A tyrosine on one of the target's helices marks this site, with small nonpolar residues, a leucine and charged side chains nearby. The target is an NAD(P)-binding domain-containing protein from Sneathiella, and a 76-residue minibinder meets it through helices 1 and 4.

Target sequence: MGVLDGKIVGFVGTDHLGKPLAKRIRTAGAKTYAFHNIPATRYDFAREGISLCESPAEVADKTSGGAIILTHSDQKQLSAMMEGENSFLEHLTSGTLVIDMGAGDPDVSKEYKKAAQEKGAIWISAPISADESKVASGDLEIQASASDNEYTLALPILNCLGKSISRVDN

Starting binder: SERQLRIMKSIIREFIEELKGKLSKGFFERLMKEIKEAKTDEELVKVMKKYAKDDEEVAKVAQIAIGLRKAFRRQQ

All structures and outcomes here come from computation, and none has been measured. Each variant edits the running best, initially the starting binder.

## Variant 1: Positions 64, 72 and 74

Problem: What happens with leucine in place of Ile64, methionine in place of Phe72 and glutamine in place of Arg74, all on helix 4?

Solution: Predicted binding is much weaker. Leu64 still meets target Tyr43, but Met72 only grazes target Leu52, where phenylalanine rested against both Ala46 and Leu52. Gln74 loses a faint contact with target Arg47, while binder Gln75 gains a hydrogen bond to the Ala46 backbone. The lost ring may matter, though no edit is isolated.

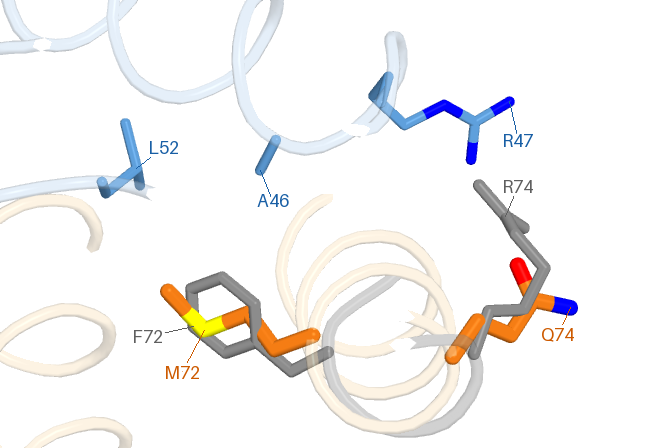
Methionine in place of Phe72 and glutamine in place of Arg74, with old side chains gray, new ones orange, and target Ala46, Arg47 and Leu52 blue. Here and below, any dashes link polar atoms that lie close in one sampled model; only those that persist from model to model count as bonds in the text.

## Variant 2: Position 3

Problem: How does lysine in place of Arg3, on helix 1, fare?

Solution: It comes out ahead in the prediction and becomes the running best. Lysine keeps the salt bridge to target Glu58, loses a hydrogen bond to the backbone of target Leu52, and sits near the target's similarly charged Lys62. These contacts do not explain the gain.

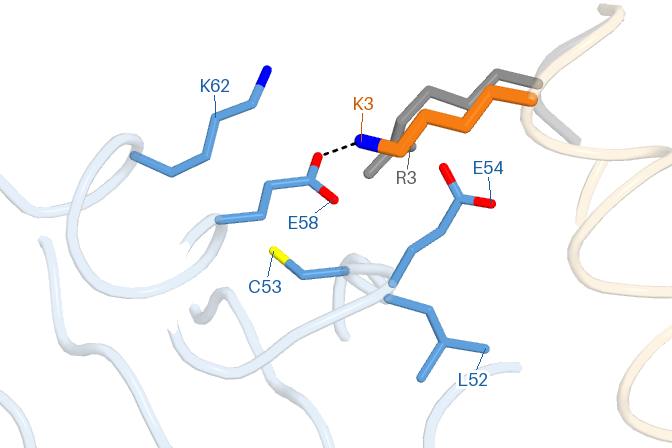
Lysine in place of Arg3, with target Leu52, Cys53, Glu54, Glu58 and Lys62.

## Variant 3: Position 3 again

Problem: What about alanine in place of Lys3?

Solution: This edit is predicted to be very harmful. Short, uncharged alanine makes no lasting target contact, suggesting that the salt bridge to target Glu58 matters.

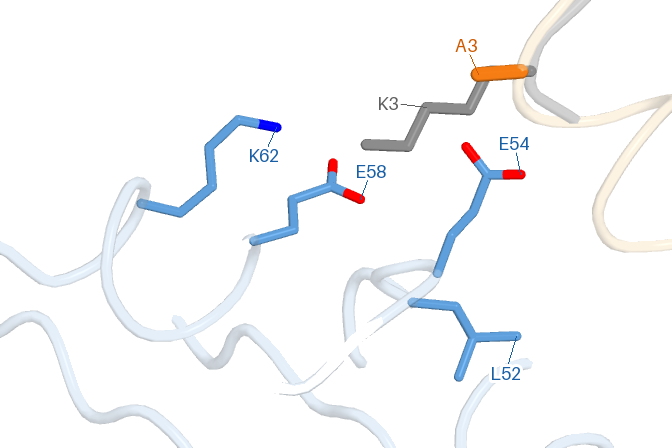
Alanine in place of Lys3, with target Leu52, Glu54, Glu58 and Lys62.

## Variant 4: Positions 6 and 11

Problem: What follows from asparagine in place of Arg6 and alanine in place of Ile11, on helix 1?

Solution: The variant falls far behind in the prediction and cannot be placed reliably on the target. Arg6 formed a salt bridge with target Glu54, and Ile11 lay against target Arg42. Losing the charge, the nonpolar bulk or both could be responsible.

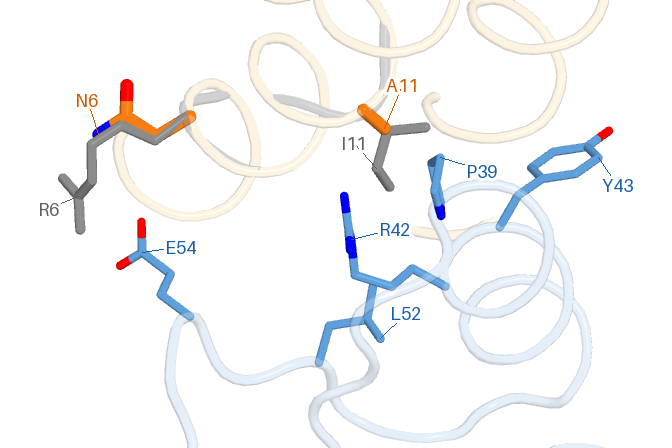
Asparagine in place of Arg6 and alanine in place of Ile11, overlaid on the earlier pose, with target Pro39, Arg42, Tyr43, Leu52 and Glu54.

## Variant 5: Position 68

Problem: What does tryptophan in place of Leu68 do on helix 4?

Solution: It is predicted to diminish binding greatly. Leucine nestled against target Tyr43, and with tryptophan the binder's placement becomes uncertain. The double ring may be too large for this space.

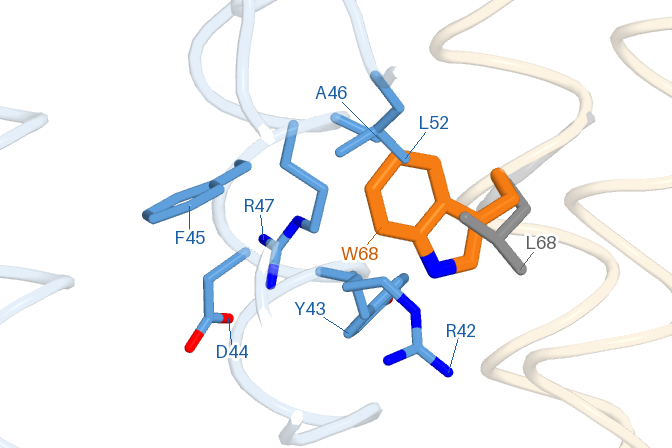
Tryptophan in place of Leu68, overlaid on the earlier pose, with target Arg42 through Arg47 and Leu52.

## Variant 6: Position 72

Problem: How does arginine in place of Phe72 compare?

Solution: The variant is predicted to bind much more weakly. Phenylalanine covered target Ala46 and Leu52, whereas arginine finds no stable partner. A charged group probably suits this nonpolar patch poorly.

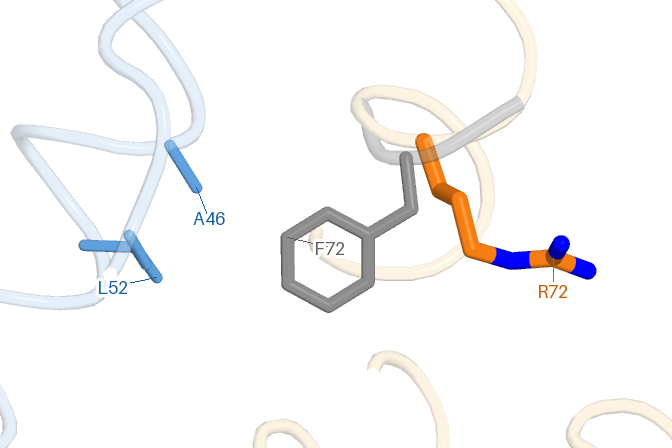
Arginine in place of Phe72, with target Ala46 and Leu52.

## Variant 7: Positions 67 and 71

Problem: What if helix 4 carries glutamine in place of Gly67 and lysine in place of Ala71?

Solution: The pair is predicted to be very harmful. Glycine brushed target Tyr43 and alanine sat against target Ala46, but the variant has no dependable bound arrangement. Lysine's charge near target Arg47 is one possible cause, though either edit could contribute.

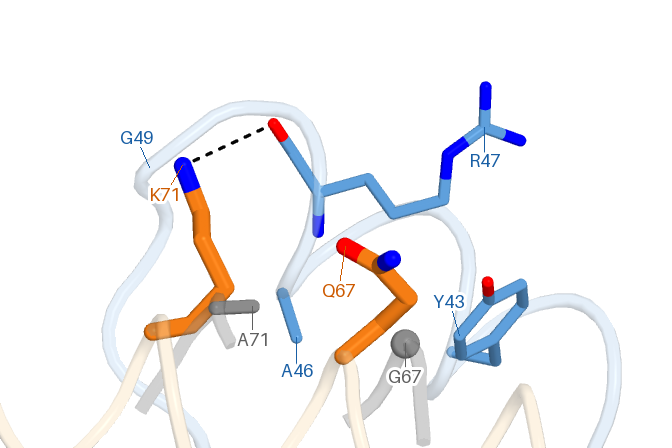
Glutamine in place of Gly67 and lysine in place of Ala71, with target Tyr43, Ala46, Arg47 and Gly49.

## Variant 8: Positions 3 and 63

Problem: What comes of arginine in place of Lys3, with alanine in place of Gln63 on helix 4?

Solution: Predicted binding is weaker. Arginine regains its hydrogen bond to the target's Leu52 backbone and keeps the Glu58 salt bridge. Position 63 only skims target Tyr43 either way. This agrees with the earlier preference for lysine, although Ala63 may share the cost.

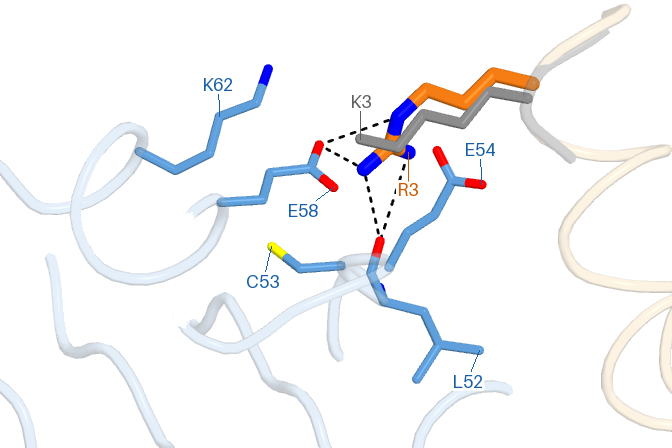
Arginine in place of Lys3, with target Leu52, Cys53, Glu54, Glu58 and Lys62.

## Variant 9: Positions 10 and 18

Problem: How do threonine in place of Ser10 and glutamine in place of Glu18 fare on helix 1?

Solution: Together they are predicted to boost binding, and both join the running best. Threonine, like serine, just grazes target Arg42. Gln18 sheds a negative charge and lightly touches target Pro39, where glutamate had no lasting contact. Such marginal contacts leave the gain unexplained.

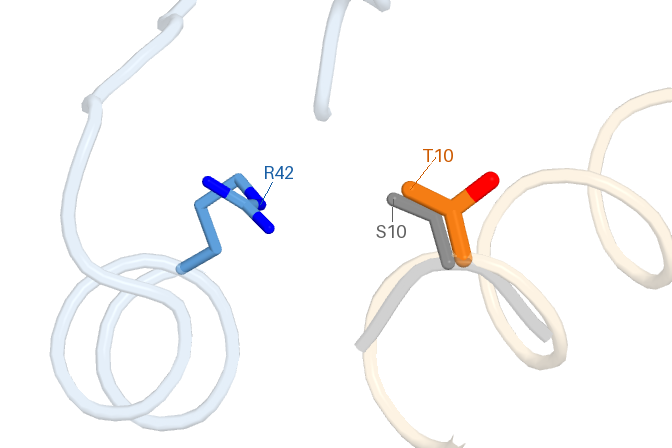
Threonine in place of Ser10, with target Arg42.

## Variant 10: Positions 15, 67 and 71

Problem: What happens with methionine in place of Phe15, aspartate in place of Gly67 and isoleucine in place of Ala71?

Solution: Predicted binding is stronger, and all three edits are carried forward. On helix 1, Met15 preserves contact with target Pro39 and Ala40. Asp67 now rests against target Tyr43 and hydrogen-bonds to it, a natural role for a carboxylate. The larger Ile71 reaches target Arg47 as well as Ala46.

Elsewhere, binder Lys3 gains contact with target Glu54, and binder Phe72 loosens from target Leu52. The added helix 4 contacts plausibly help, but no single edit can be credited.

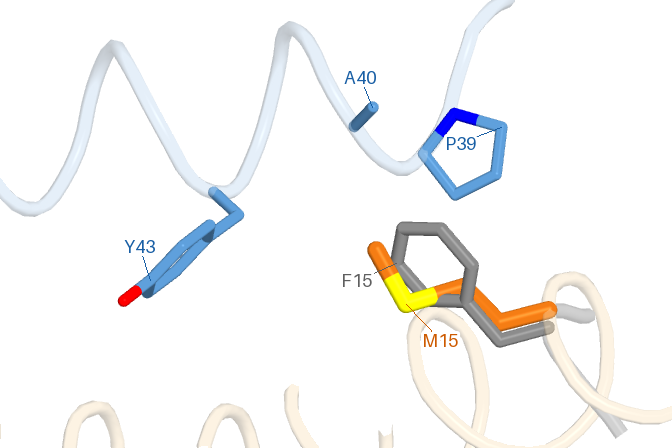
Methionine in place of Phe15, with target Pro39, Ala40 and Tyr43.

## Variant 11: Positions 22 and 70

Problem: What about glutamate in place of Lys22 on helix 1 and aspartate in place of Lys70 on helix 4?

Solution: The pair is predicted to be harmless but brings no gain, so the running best stands. Neither position engages the target before or after, which probably explains why reversing their charges matters little.

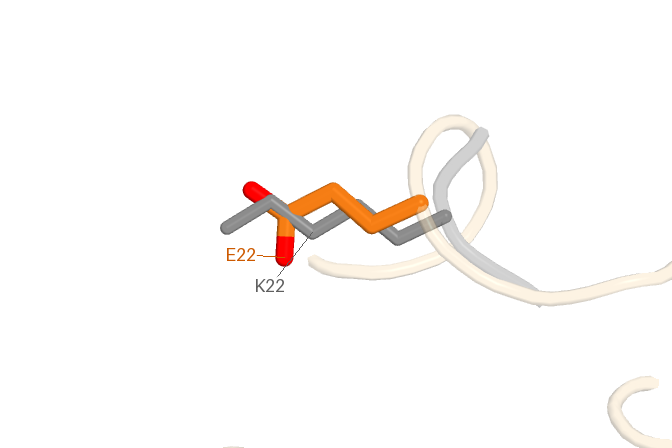
Glutamate in place of Lys22, with no target residue near enough to draw.

## Variant 12: Position 14

Problem: What does aspartate in place of Glu14 do on helix 1?

Solution: Predicted binding is about the same, and Glu14 stays. The shorter acid keeps both the contact with target Pro39 and the salt bridge to target Arg42, so either length seems to serve.

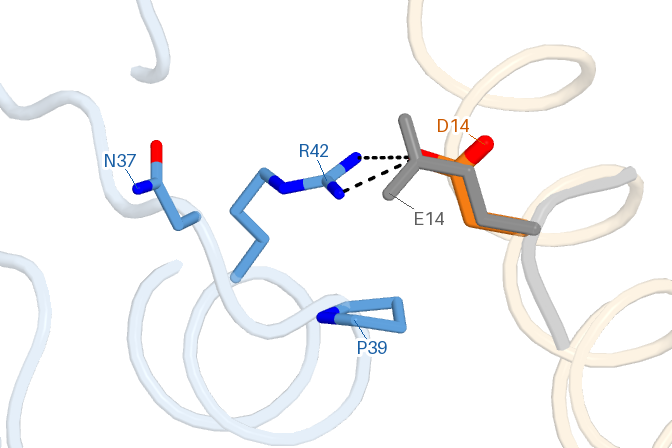
Aspartate in place of Glu14, with target Asn37, Pro39 and Arg42.

## Variant 13: Positions 7 and 64

Problem: How do methionine in place of Ile7 on helix 1 and tryptophan in place of Ile64 fare?

Solution: They come out far behind in the prediction. Met7 still lies against target Leu52 and Glu54. Trp64 keeps target Tyr43 and reaches Ala40, which binder Met15 loses, while binder Phe72 regains target Leu52. Tryptophan may crowd Met15, or flexible methionine may fit position 7 less well.

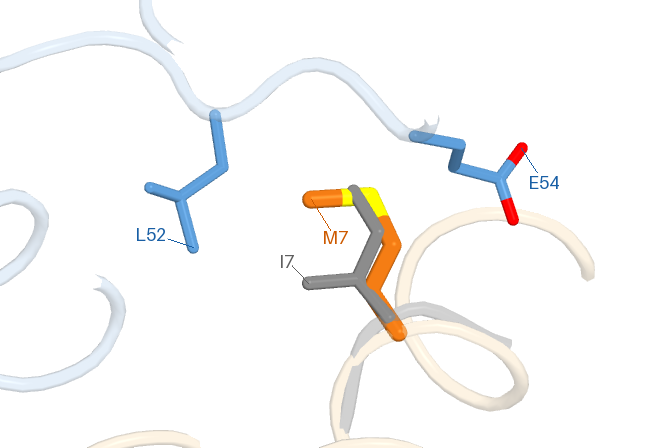
Methionine in place of Ile7, with target Leu52 and Glu54.

## Variant 14: Positions 3 and 7

Problem: What follows from phenylalanine in place of Lys3 and tyrosine in place of Ile7?

Solution: Predicted binding is far weaker, with no trustworthy placement of the binder. Phenylalanine cannot replace lysine's salt bridge to target Glu58, and tyrosine may be too bulky where isoleucine met target Leu52 and Glu54.

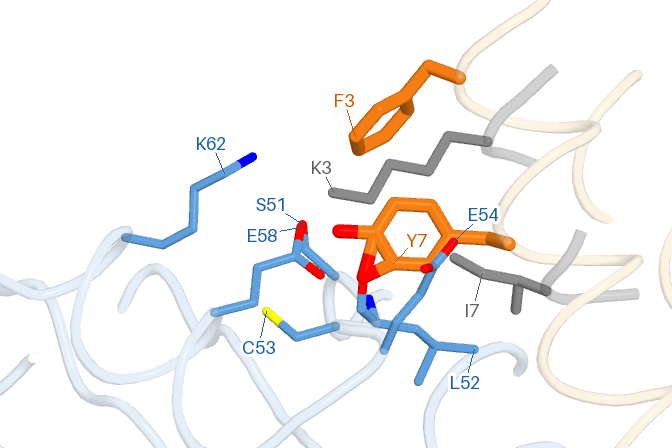
Phenylalanine in place of Lys3 and tyrosine in place of Ile7, with target Ser51 through Glu54, Glu58 and Lys62.

## Variant 15: Positions 15 and 72

Problem: What comes of arginine in place of Met15 and leucine in place of Phe72?

Solution: These edits are predicted to diminish binding sharply. Methionine covered target Pro39 and Ala40, whereas arginine only brushes Ala40 and Tyr43. Leu72 grazes target Leu52 and loses phenylalanine's light touch on Ala46.

Binder Glu14 also loses its salt bridge to target Arg42, perhaps disturbed by the new positive charge next door. Binder Ile11 gains contact with target Tyr43, and binder Gln75 hydrogen-bonds to the target's Ile50 backbone, but these apparently do not compensate.

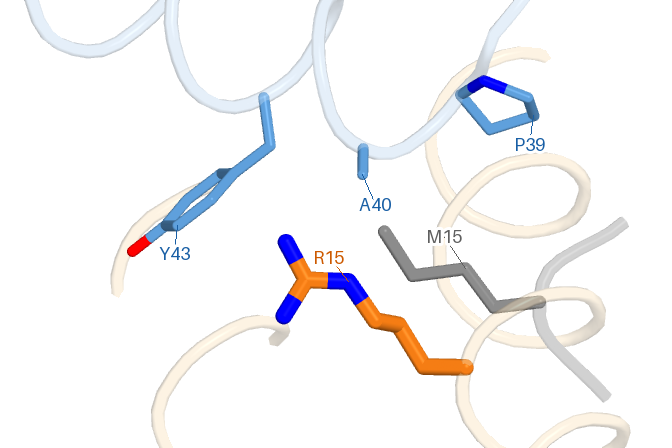
Arginine in place of Met15, with target Pro39, Ala40 and Tyr43.

## What this target wants

The overall best is variant 10, which carries Lys3, Thr10, Met15, Gln18, Asp67 and Ile71. It has a confidently modelled interface and is predicted to bind much more tightly than the start.

Final binder: SEKQLRIMKTIIREMIEQLKGKLSKGFFERLMKEIKEAKTDEELVKVMKKYAKDDEEVAKVAQIAIDLRKIFRRQQ

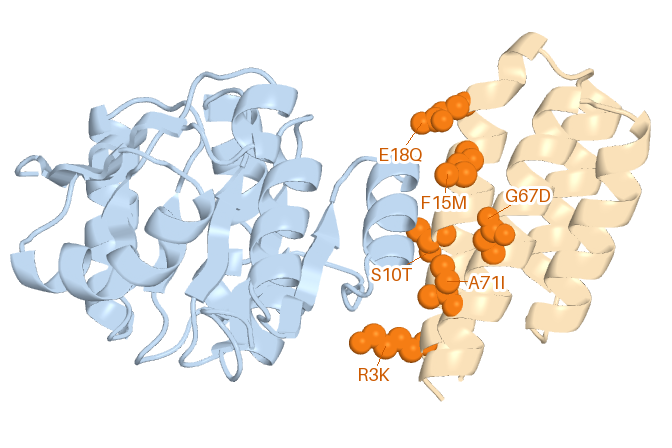
The final complex, with the target pale blue, the binder pale orange and side chains that differ from the start as orange spheres.

On helix 1, the predictions favor complementary charges: Lys3 for target Glu58, Arg6 for target Glu54, and either acid at position 14 for target Arg42. Moderately sized nonpolar residues accompany them, with Ile7 on target Leu52, Ile11 on target Arg42 and Met15 over target Pro39 and Ala40.

On helix 4, they favor surrounding target Tyr43 with aliphatic Ile64 and Leu68 plus hydrogen-bonding Asp67, setting Ile71 against target Ala46 and Arg47, and keeping Phe72. Several preferences on both helices rest on combined edits and are therefore less certain.

The clearest things to avoid in these predictions are alanine at position 3, tryptophan at 68 and arginine at 72. Combined edits also argue against large aromatics at 3, 7 or 64, positive charges at 15 or 71, and shortening positions 6 and 11 together.